The site on this DUF6455 domain-containing protein from Roseisalinus antarcticus poses a mixed chemical problem. Its helices set acidic and basic side chains beside small hydrophobic ones, and its loops expose proline rings and backbone polar groups. A binder must cover the nonpolar surface without stranding a charge or a hydrogen-bonding group.

Target sequence: MPHYWLTLAMSKRLGADLATAWDDGTLDAETWACTVTECRKCSRPGACRKWLARPQHDMTPPAYCRNAAFLLDLATRQPGGTVAA

Starting antibody Fv: VH: DVQLQESGPSLVKPSQTLSLTCSVTGDSVTNNAWSWIRKFPGNRLEYMGYVDSKGNTYYNPSLKSRISITRDTSKNQYYLDLNSVTTEDTATYYCANFSGGYWGQGTLVTVSA VL: DIVLTQSPATLSVTPGNSVSLSCRASQSVRYYFHWYQQKSHESPRLLIKAATLRASGIPSRFSGSGSGTDFTLSINSVETEDFGMYFCQQVKNNNRTFGGGTKLEIK

Structure prediction before any mutation:
């Protein structure tokens, strides 16, 4: 699984709407490339896949996730990001 | 570099409409979501609602059909209208961006006969 | 509706000492949670976003912890400029409810 797919899956789990961020300019090509690069630097991709496979939505983001802070910040800045479900 | 400034009347009579303007500089009103919040006497904060980058709105159910939030993209402003006010609507009114990182200075609105 | 309960209502501290402020949500808000400071005659100032992330320009003596229902704002070595009101806010649903506040005052 390519690292950009892990990044996308984590964004969904944390409630960050990347399509909206792209449309409003919060996420551009440079920021996306940096985000994927952070995921490539992760030493725990196997643990990440296992965490993402669990069905629980209230779980604490993994401490090892280099993108968790960015994705949570993005999610909390977006109207309807977490309440859509 | 983002700045918000509330303007409008400081005194409104009961049953009238409270109308406030927030002027935004340093960002476009279409690039973000924008909020109205008020602080009652006694230090209670209430989130009133927002308008998002597409012009969609959310209103706190406690305010129901009394509230309207609109924007004017050519003036880079957004507005609060609160209908049928009572003395219980006396508060300091703030405009803020959605994330809460930038706030106006606040404007005290007194509702009194 | 989500209710946020802050405690204590008032906290007296001598400058240089450390304090913790509590906020409890009536249901889980996960990490969709902010802390604000408001000094006399000022607008609220965002301190902590997403439960644990310091906002831009916030000194490192401020830290946030917790998730779900129980949240703590910690201030290490309180300085004289830190006195004022502190509010929590849930941002899980669009009501974006604030807590009732904690007053931090000089002992």
């Amino acid at each position: 699984m390519p690292h950009y797919w892990l990044t996308l899956a984590m964004s969904k789990r944390l409630g960050a709407d990347l399509a909206t961020a792209w449309d409003d300019g919060t996420l551009d090509a440079e920021t996306w490339a940096c985000t994927v690069t952070e995921c490539r630097k992760c030493s725990r991709p196997g643990a990440c896949r296992k965490w993402l496979a669990r069905p629980q939505h209230d779980m604490t983001p993994p401490a090892y996730c280099r993108n968790a802070a960015f994705l949570l910040d993005l999610a909390t800045r977006q109207p309807g990001g977490t309440v859509a479900a | 570099d983002v700045q918000l400034q509330e303007s409008g009347p400081s005194l409104v009579k009961p049953s009238q409409t409270l109308s406030l303007t927030c002027s935004v500089t340093g960002d476009s009103v279409t690039n973000n979501a924008w909020s109205w919040i008020r602080k009652f006497p006694g230090n209670r904060l209430e989130y009133m609602g927002y308008v998002d980058s597409k012009g969609n709105t959310y209103y706190n159910p406690s305010l129901k059909s009394r509230i309207s939030i609109t924007r004017d993209t050519s003036k880079n402003q957004y507005y609060l209208d609160l209908n049928s006010v009572t003395t219980e609507d006396t508060a300091t009114y703030y405009c803020a961006n959605f994330s809460g990182g930038y706030w106006g200075q606040g404007t005290l609105v007194t509702v009194s006969a | 509706d989500i209710v946020l309960t802050q405690s204590p209502a008032t906290l007296s501290v001598t400058p240089g000492n450390s304090v913790s402020l509590s906020c409890r949500a009536s249901q889980s808000v996960r990490y969709y949670f902010h802390w604000y400071q408001q000094k006399s005659h000022e607008s609220p100032r965002l301190l902590i976003k997403a439960a644990t992330l310091r906002a831009s320009g916030i000194p490192s003596r401020f830290s946030g912890s917790g998730s779900g229902t129980d949240f703590t704002l910690s201030i290490n070595s309180v300085e004289t400029e830190d006195f004022g009101m502190y509010f929590c806010q849930q941002v899980k649903n669009n009501n974006r409810t604030f807590g009732g506040g904690t007053k931090l005052e000089i002992k």

Numbering is sequential along each chain and follows no antibody scheme. All structures and outcomes are model predictions, which experiments might contradict. Each mutant is made from, and compared with, the best design so far, called the reference.

## Mutant 1: heavy-chain F98E

Heavy-chain Phe98, in CDR-H3, packs against target Arg77, Gln78 and Pro79. The predicted interface for F98E is likely worse than that of the reference. The mutant cannot be placed reliably. Glutamate presumably lacks the broad nonpolar face this patch needs, despite the nearby arginine.

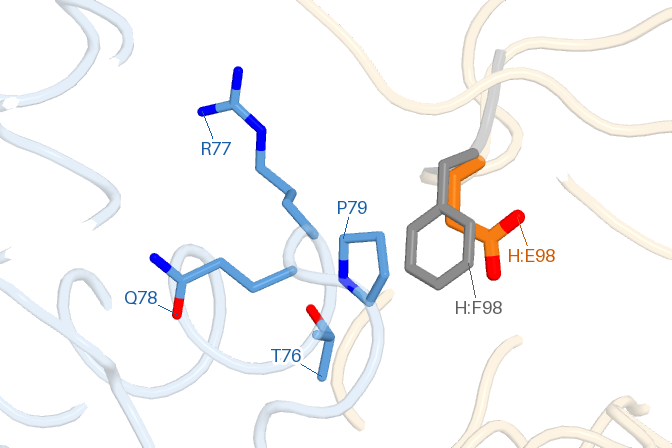
Heavy-chain F98E overlaid on the earlier pose near target Thr76 to Pro79, with the old side chain gray, the new one orange and target residues blue. In every panel, a dashed line is a polar contact in that particular model; a bond that most other predictions lack is treated as absent in the text.

## Mutant 2: light-chain Y32W

Light-chain Tyr32, in CDR-L1, hydrogen-bonds to the backbone of target Leu14 and rests on Thr76 and Thr82. For Y32W, predicted binding is lower. Its placement is uncertain, but the larger indole may fit poorly and has no hydroxyl to offer.

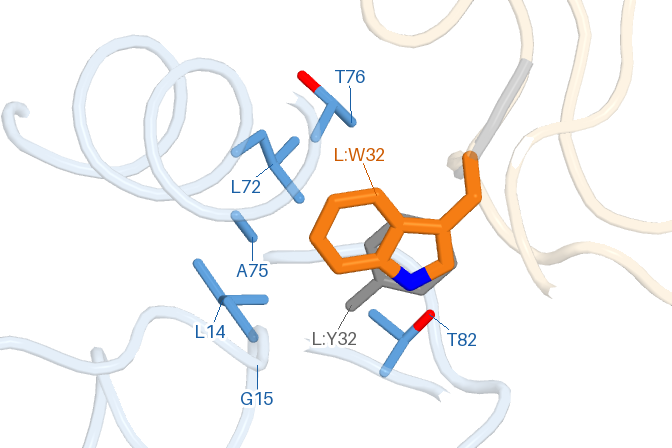
Light-chain Y32W overlaid on the earlier pose near target Leu14, Thr76 and Thr82.

## Mutant 3: light-chain S28T and L53K

Light-chain Ser28 (CDR-L1) grazes target Asp58, and Leu53 (CDR-L2) packs against Ala69. The S28T/L53K variant is predicted to bind worse. No dependable pose emerges. Lysine may be a poor partner for alanine's methyl group, although the edits cannot be separated.

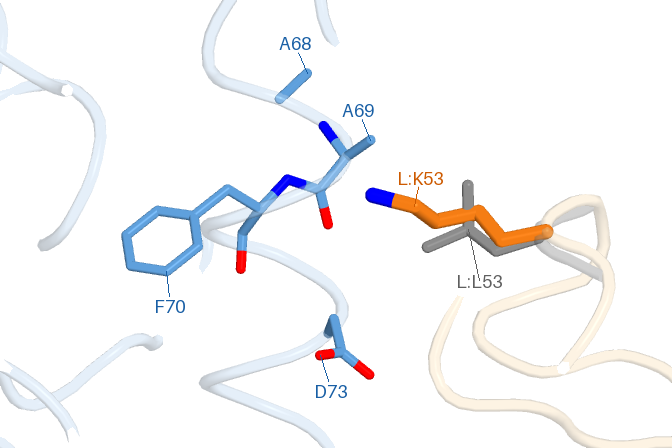
Light-chain L53K overlaid on the earlier pose near target Ala69 and Asp73.

## Mutant 4: light-chain K92G

Light-chain Lys92, in CDR-L3, hydrogen-bonds to target Thr82 through its own backbone. The computed verdict on K92G is improved binding, and the edit is kept. Gly92 forms a backbone-to-backbone hydrogen bond with target Val83. Light-chain Tyr32 shifts from Thr82 to Val83, and Tyr31 loses target Pro61. Removing the side chain may let the loop settle against the target's tail.

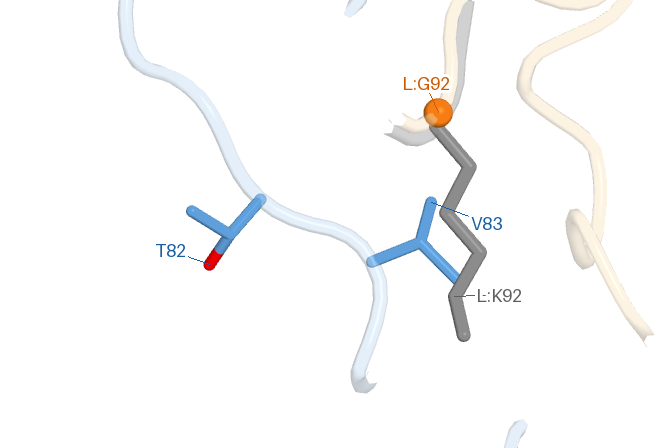
Light-chain K92G beside target Thr82 and Val83.

## Mutant 5: light-chain V29I, L53F and N94D

Light-chain Val29 (CDR-L1) and Asn94 (CDR-L3) only brush target Val83 and Gly80, respectively, while Leu53 lies on Ala69. The modelled interface with V29I, L53F and N94D is likely far worse than the reference's. Without a reliable pose, added bulk and the new charge both remain possible causes.

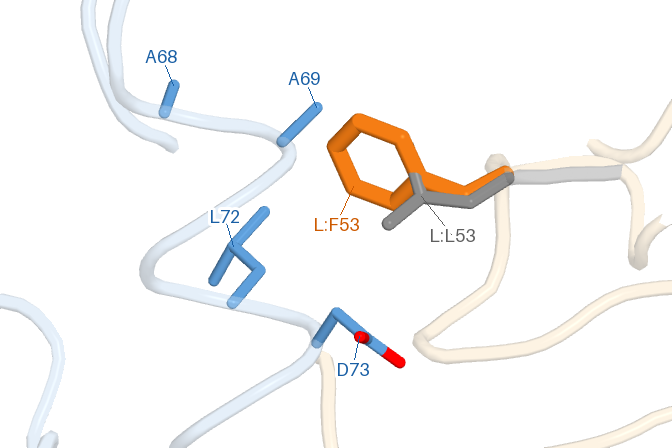
Light-chain L53F overlaid on the earlier pose near target Ala69, Leu72 and Asp73.

## Mutant 6: heavy-chain S99V

Heavy-chain Ser99, in CDR-H3, sits against target Arg77. For S99V, expected binding is lower. The new contacts are uncertain, but a branched, nonpolar side chain may suit these polar surroundings poorly.

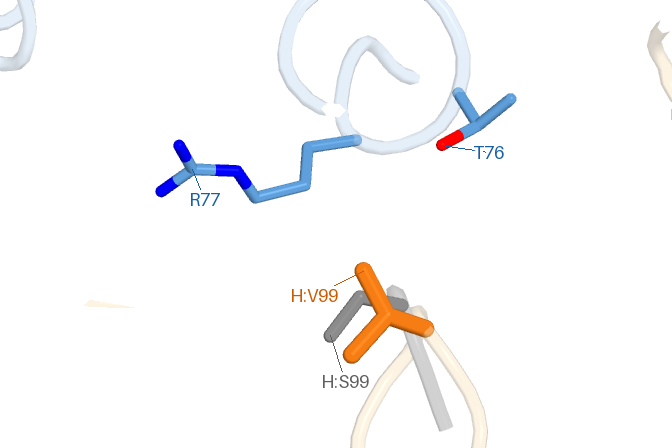
Heavy-chain S99V beside target Thr76 and Arg77.

## Mutant 7: light-chain Y32F, G92S and N94Y

In the reference, light-chain Tyr32 packs against target Ala75, Thr76 and Val83, Gly92 bonds to the Val83 backbone, and Asn94 skims Gly80. The Y32F/G92S/N94Y variant is predicted to bind far worse. It has no trustworthy pose. Both CDR-L3 edits add bulk near the target's tail and Y32F removes a hydroxyl, but none can be blamed individually.

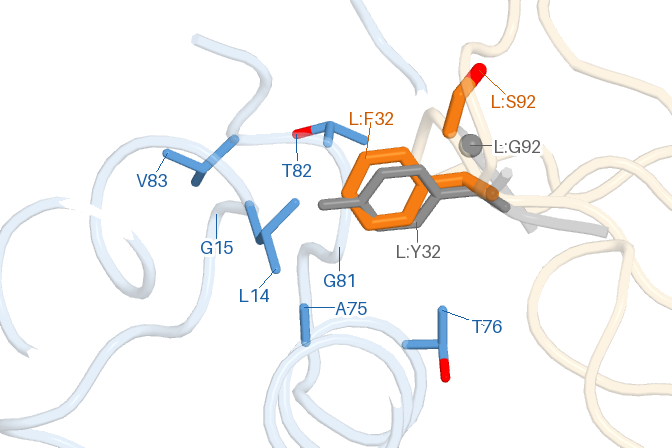
Light-chain Y32F and G92S near target Leu14, Thr76, Thr82 and Val83.

## Mutant 8: light-chain H34S

Light-chain His34, in CDR-L1, packs against target Thr76. The computed verdict on H34S is greatly reduced binding. The complex is poorly defined. Serine is probably too short to replace the ring, which may also support neighboring loops.

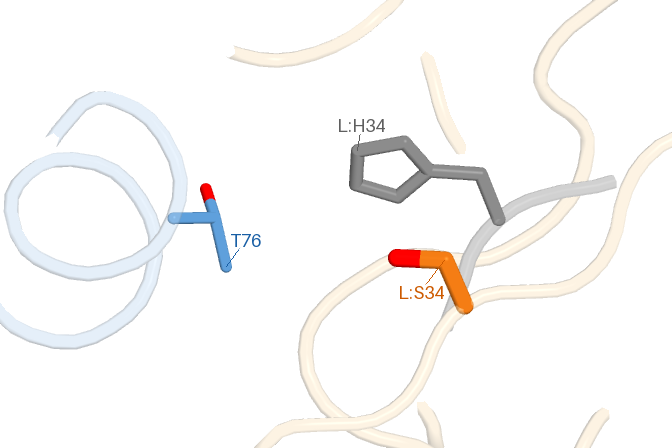
Light-chain H34S beside target Thr76.

## Mutant 9: light-chain K49R

Light-chain Lys49, a framework residue, lies against target Asp73 and forms a salt bridge with it. The predicted interface for K49R is likely worse than that of the reference. No firm placement results. Because the charge is preserved, the size or geometry of the guanidinium group is the plausible obstacle.

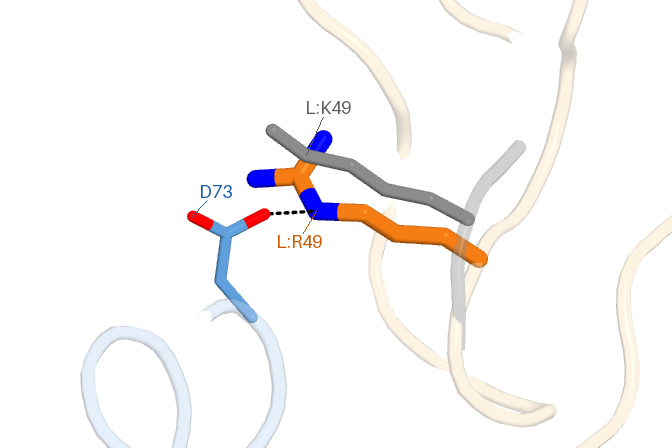
Light-chain K49R beside target Asp73.

## Mutant 10: light-chain Y31L

Light-chain Tyr31, in CDR-L1, now hydrogen-bonds to the backbone of target Leu14 and packs against Leu14 and Leu72. For Y31L, predicted binding is higher, and the edit is carried forward. Leu31 retains only the Leu72 contact, and light-chain Tyr32 loses target Ala75 and Thr76. These losses do not explain the gain, though a compact aliphatic group may fit Leu72 more comfortably.

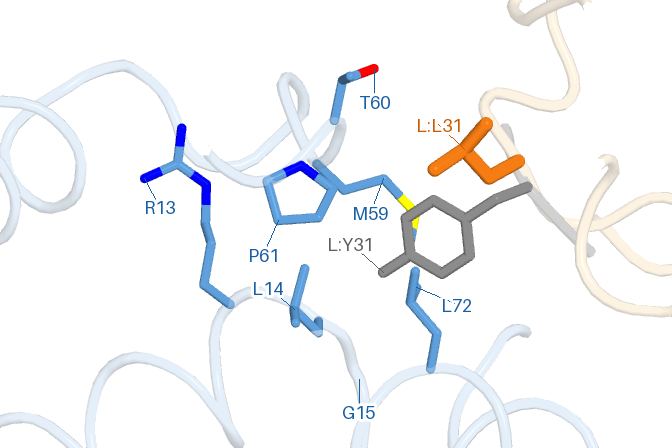
Light-chain Y31L near target Leu14, Pro61 and Leu72.

## Mutant 11: heavy-chain N32K

Heavy-chain Asn32, in CDR-H1, has no consistent target contact. The N32K variant is predicted to bind about equally, so the reference stands. Lys32 reaches target Asp24 without forming a salt bridge, and the contact apparently adds little.

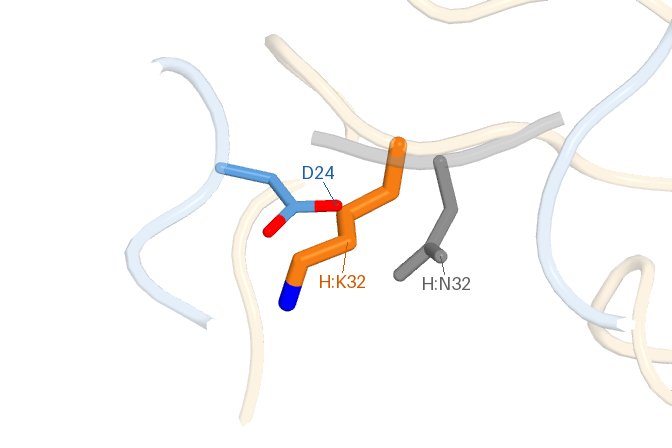
Heavy-chain N32K beside target Asp24.

## Mutant 12: heavy-chain N32K and D52Y

Heavy-chain Asn32 makes no lasting contact, and Asp52, in CDR-H2, only grazes target Pro79. The computed verdict on N32K with D52Y is improved binding, and both edits are kept. Tyr52 packs against Pro79, while heavy-chain Lys32 and Asn31 meet target Asp24. Light-chain Lys49 also comes near the like-charged target Arg77. Since N32K alone is neutral, D52Y probably supplies the gain, at least alongside Lys32. An aromatic face suits a proline ring better than a carboxylate does.

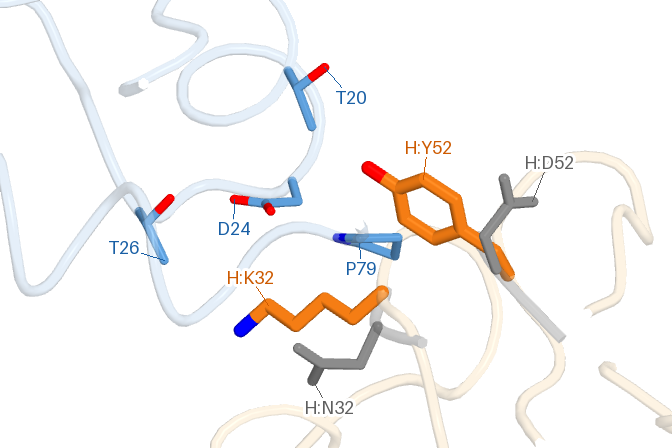
Heavy-chain D52Y and N32K near target Asp24 and Pro79.

## Mutant 13: light-chain N94L

Light-chain Asn94 makes only glancing contact with target Gly80. The modelled interface for N94L is likely far worse than the reference's. Leu94 just brushes target Pro79 and Thr82, which hardly explains the drop. All three mutants replacing Asn94 fare far worse, so it may help shape CDR-L3, though only this one isolates the position.

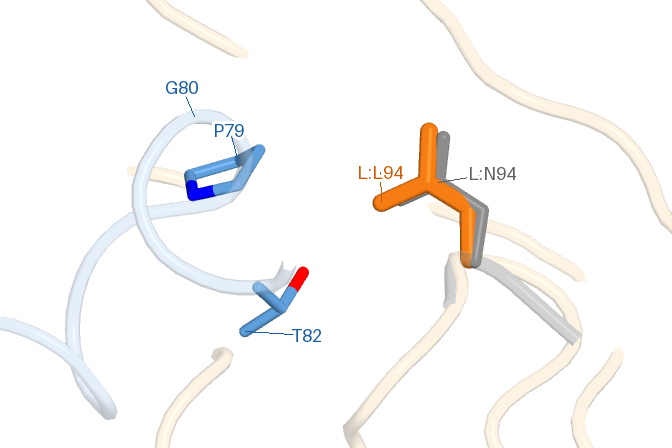
Light-chain N94L beside target Pro79, Gly80 and Thr82.

## Mutant 14: heavy-chain S99Q, light-chain T52F and N93S

Heavy-chain Ser99 rests on target Arg77, while light-chain Thr52 (CDR-L2) and Asn93 (CDR-L3) have no steady partners. With S99Q, T52F and N93S, predicted binding is higher, and all three are retained. Gln99 hydrogen-bonds to the backbone and side chain of target Asp73 and to Thr76, and packs against Thr76 and Arg77. Phe52 covers target Leu72, Ser93 stays out of contact, and heavy-chain Lys54 gains a salt bridge with target Asp23. The amide's reach and the added nonpolar packing are both plausible contributors, but neither is isolated.

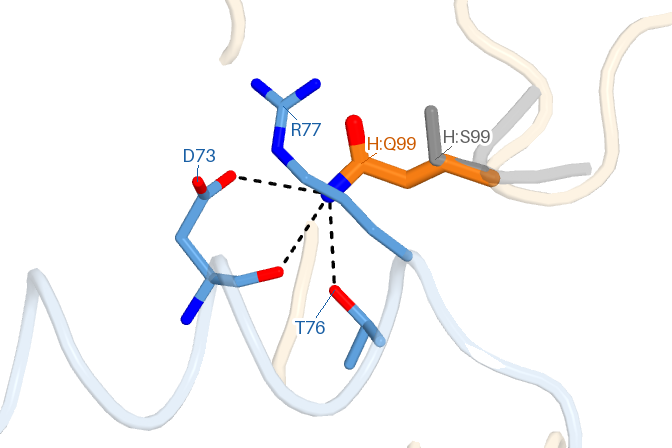
Heavy-chain S99Q beside target Asp73, Thr76 and Arg77.

## Mutant 15: heavy-chain K32N and Q99E

Heavy-chain Lys32 now only skims target Asp24, while Gln99 hydrogen-bonds to Asp73 and Thr76 and lies against Arg77. The K32N/Q99E variant is predicted to bind far worse. Glu99 forms a salt bridge with Arg77 but loses glutamine's hydrogen bonds and sits near the negative Asp73. Heavy-chain Asn32 and light-chain Asn94 bond to the backbones of target Arg77 and Gly80, respectively, while the heavy chain loses its Ala33 contact with Pro79 and its Lys54 bridge to Asp23. Given the earlier neutral exchange at position 32, Q99E is the likelier cause, replacing a hydrogen-bond donor with a repelling charge.

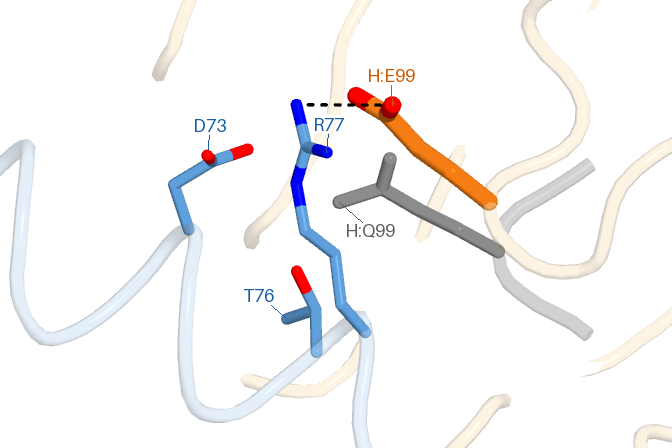
Heavy-chain Q99E beside target Asp73, Thr76 and Arg77.

## What the predictions favor

The best design is mutant 14, which has a confidently modelled interface and is predicted to bind far better than the start. It carries heavy-chain N32K, D52Y and S99Q and light-chain Y31L, T52F, K92G and N93S.

Final sequence: VH: DVQLQESGPSLVKPSQTLSLTCSVTGDSVTNKAWSWIRKFPGNRLEYMGYVYSKGNTYYNPSLKSRISITRDTSKNQYYLDLNSVTTEDTATYYCANFQGGYWGQGTLVTVSA VL: DIVLTQSPATLSVTPGNSVSLSCRASQSVRLYFHWYQQKSHESPRLLIKAAFLRASGIPSRFSGSGSGTDFTLSINSVETEDFGMYFCQQVGSNNRTFGGGTKLEIK

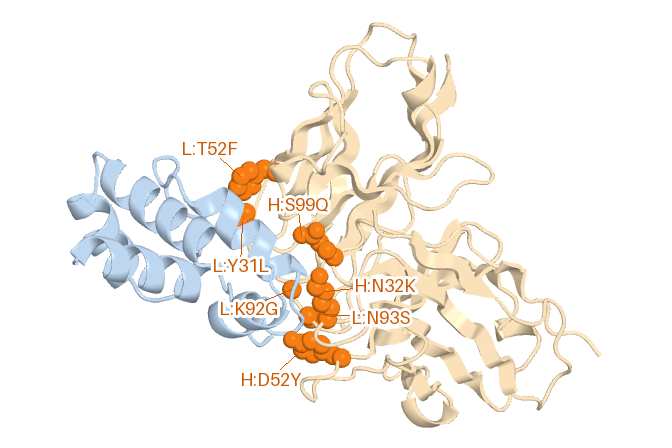
The final complex, with the target pale blue, the binder pale orange and side chains that differ from the start as orange spheres.

The predictions favor a largely aromatic surround for target Pro79, provided by heavy-chain Tyr50, Tyr52 and Phe98 with Ala33. Target Leu72 and Ala69 take nonpolar partners in light-chain Leu31, Phe52 and Leu53. Around target Asp73 and Thr76, the preferred groups are a neutral amide at heavy-chain 99, lysine at light-chain 49 and histidine at light-chain 34. Light-chain Arg30 and Tyr32 hydrogen-bond to the backbone of target Arg13 and Leu14, and heavy-chain Lys54 pairs with Asp23. In CDR-L3, Gly92 and Asn94 are favored although neither is a main contact in the final model.

The predictions disfavor glutamate at heavy-chain 98 and probably 99, despite the nearby target Arg77, and valine at 99. On the light chain, they argue against tryptophan at 32, serine at 34, arginine at 49 and replacing Asn94.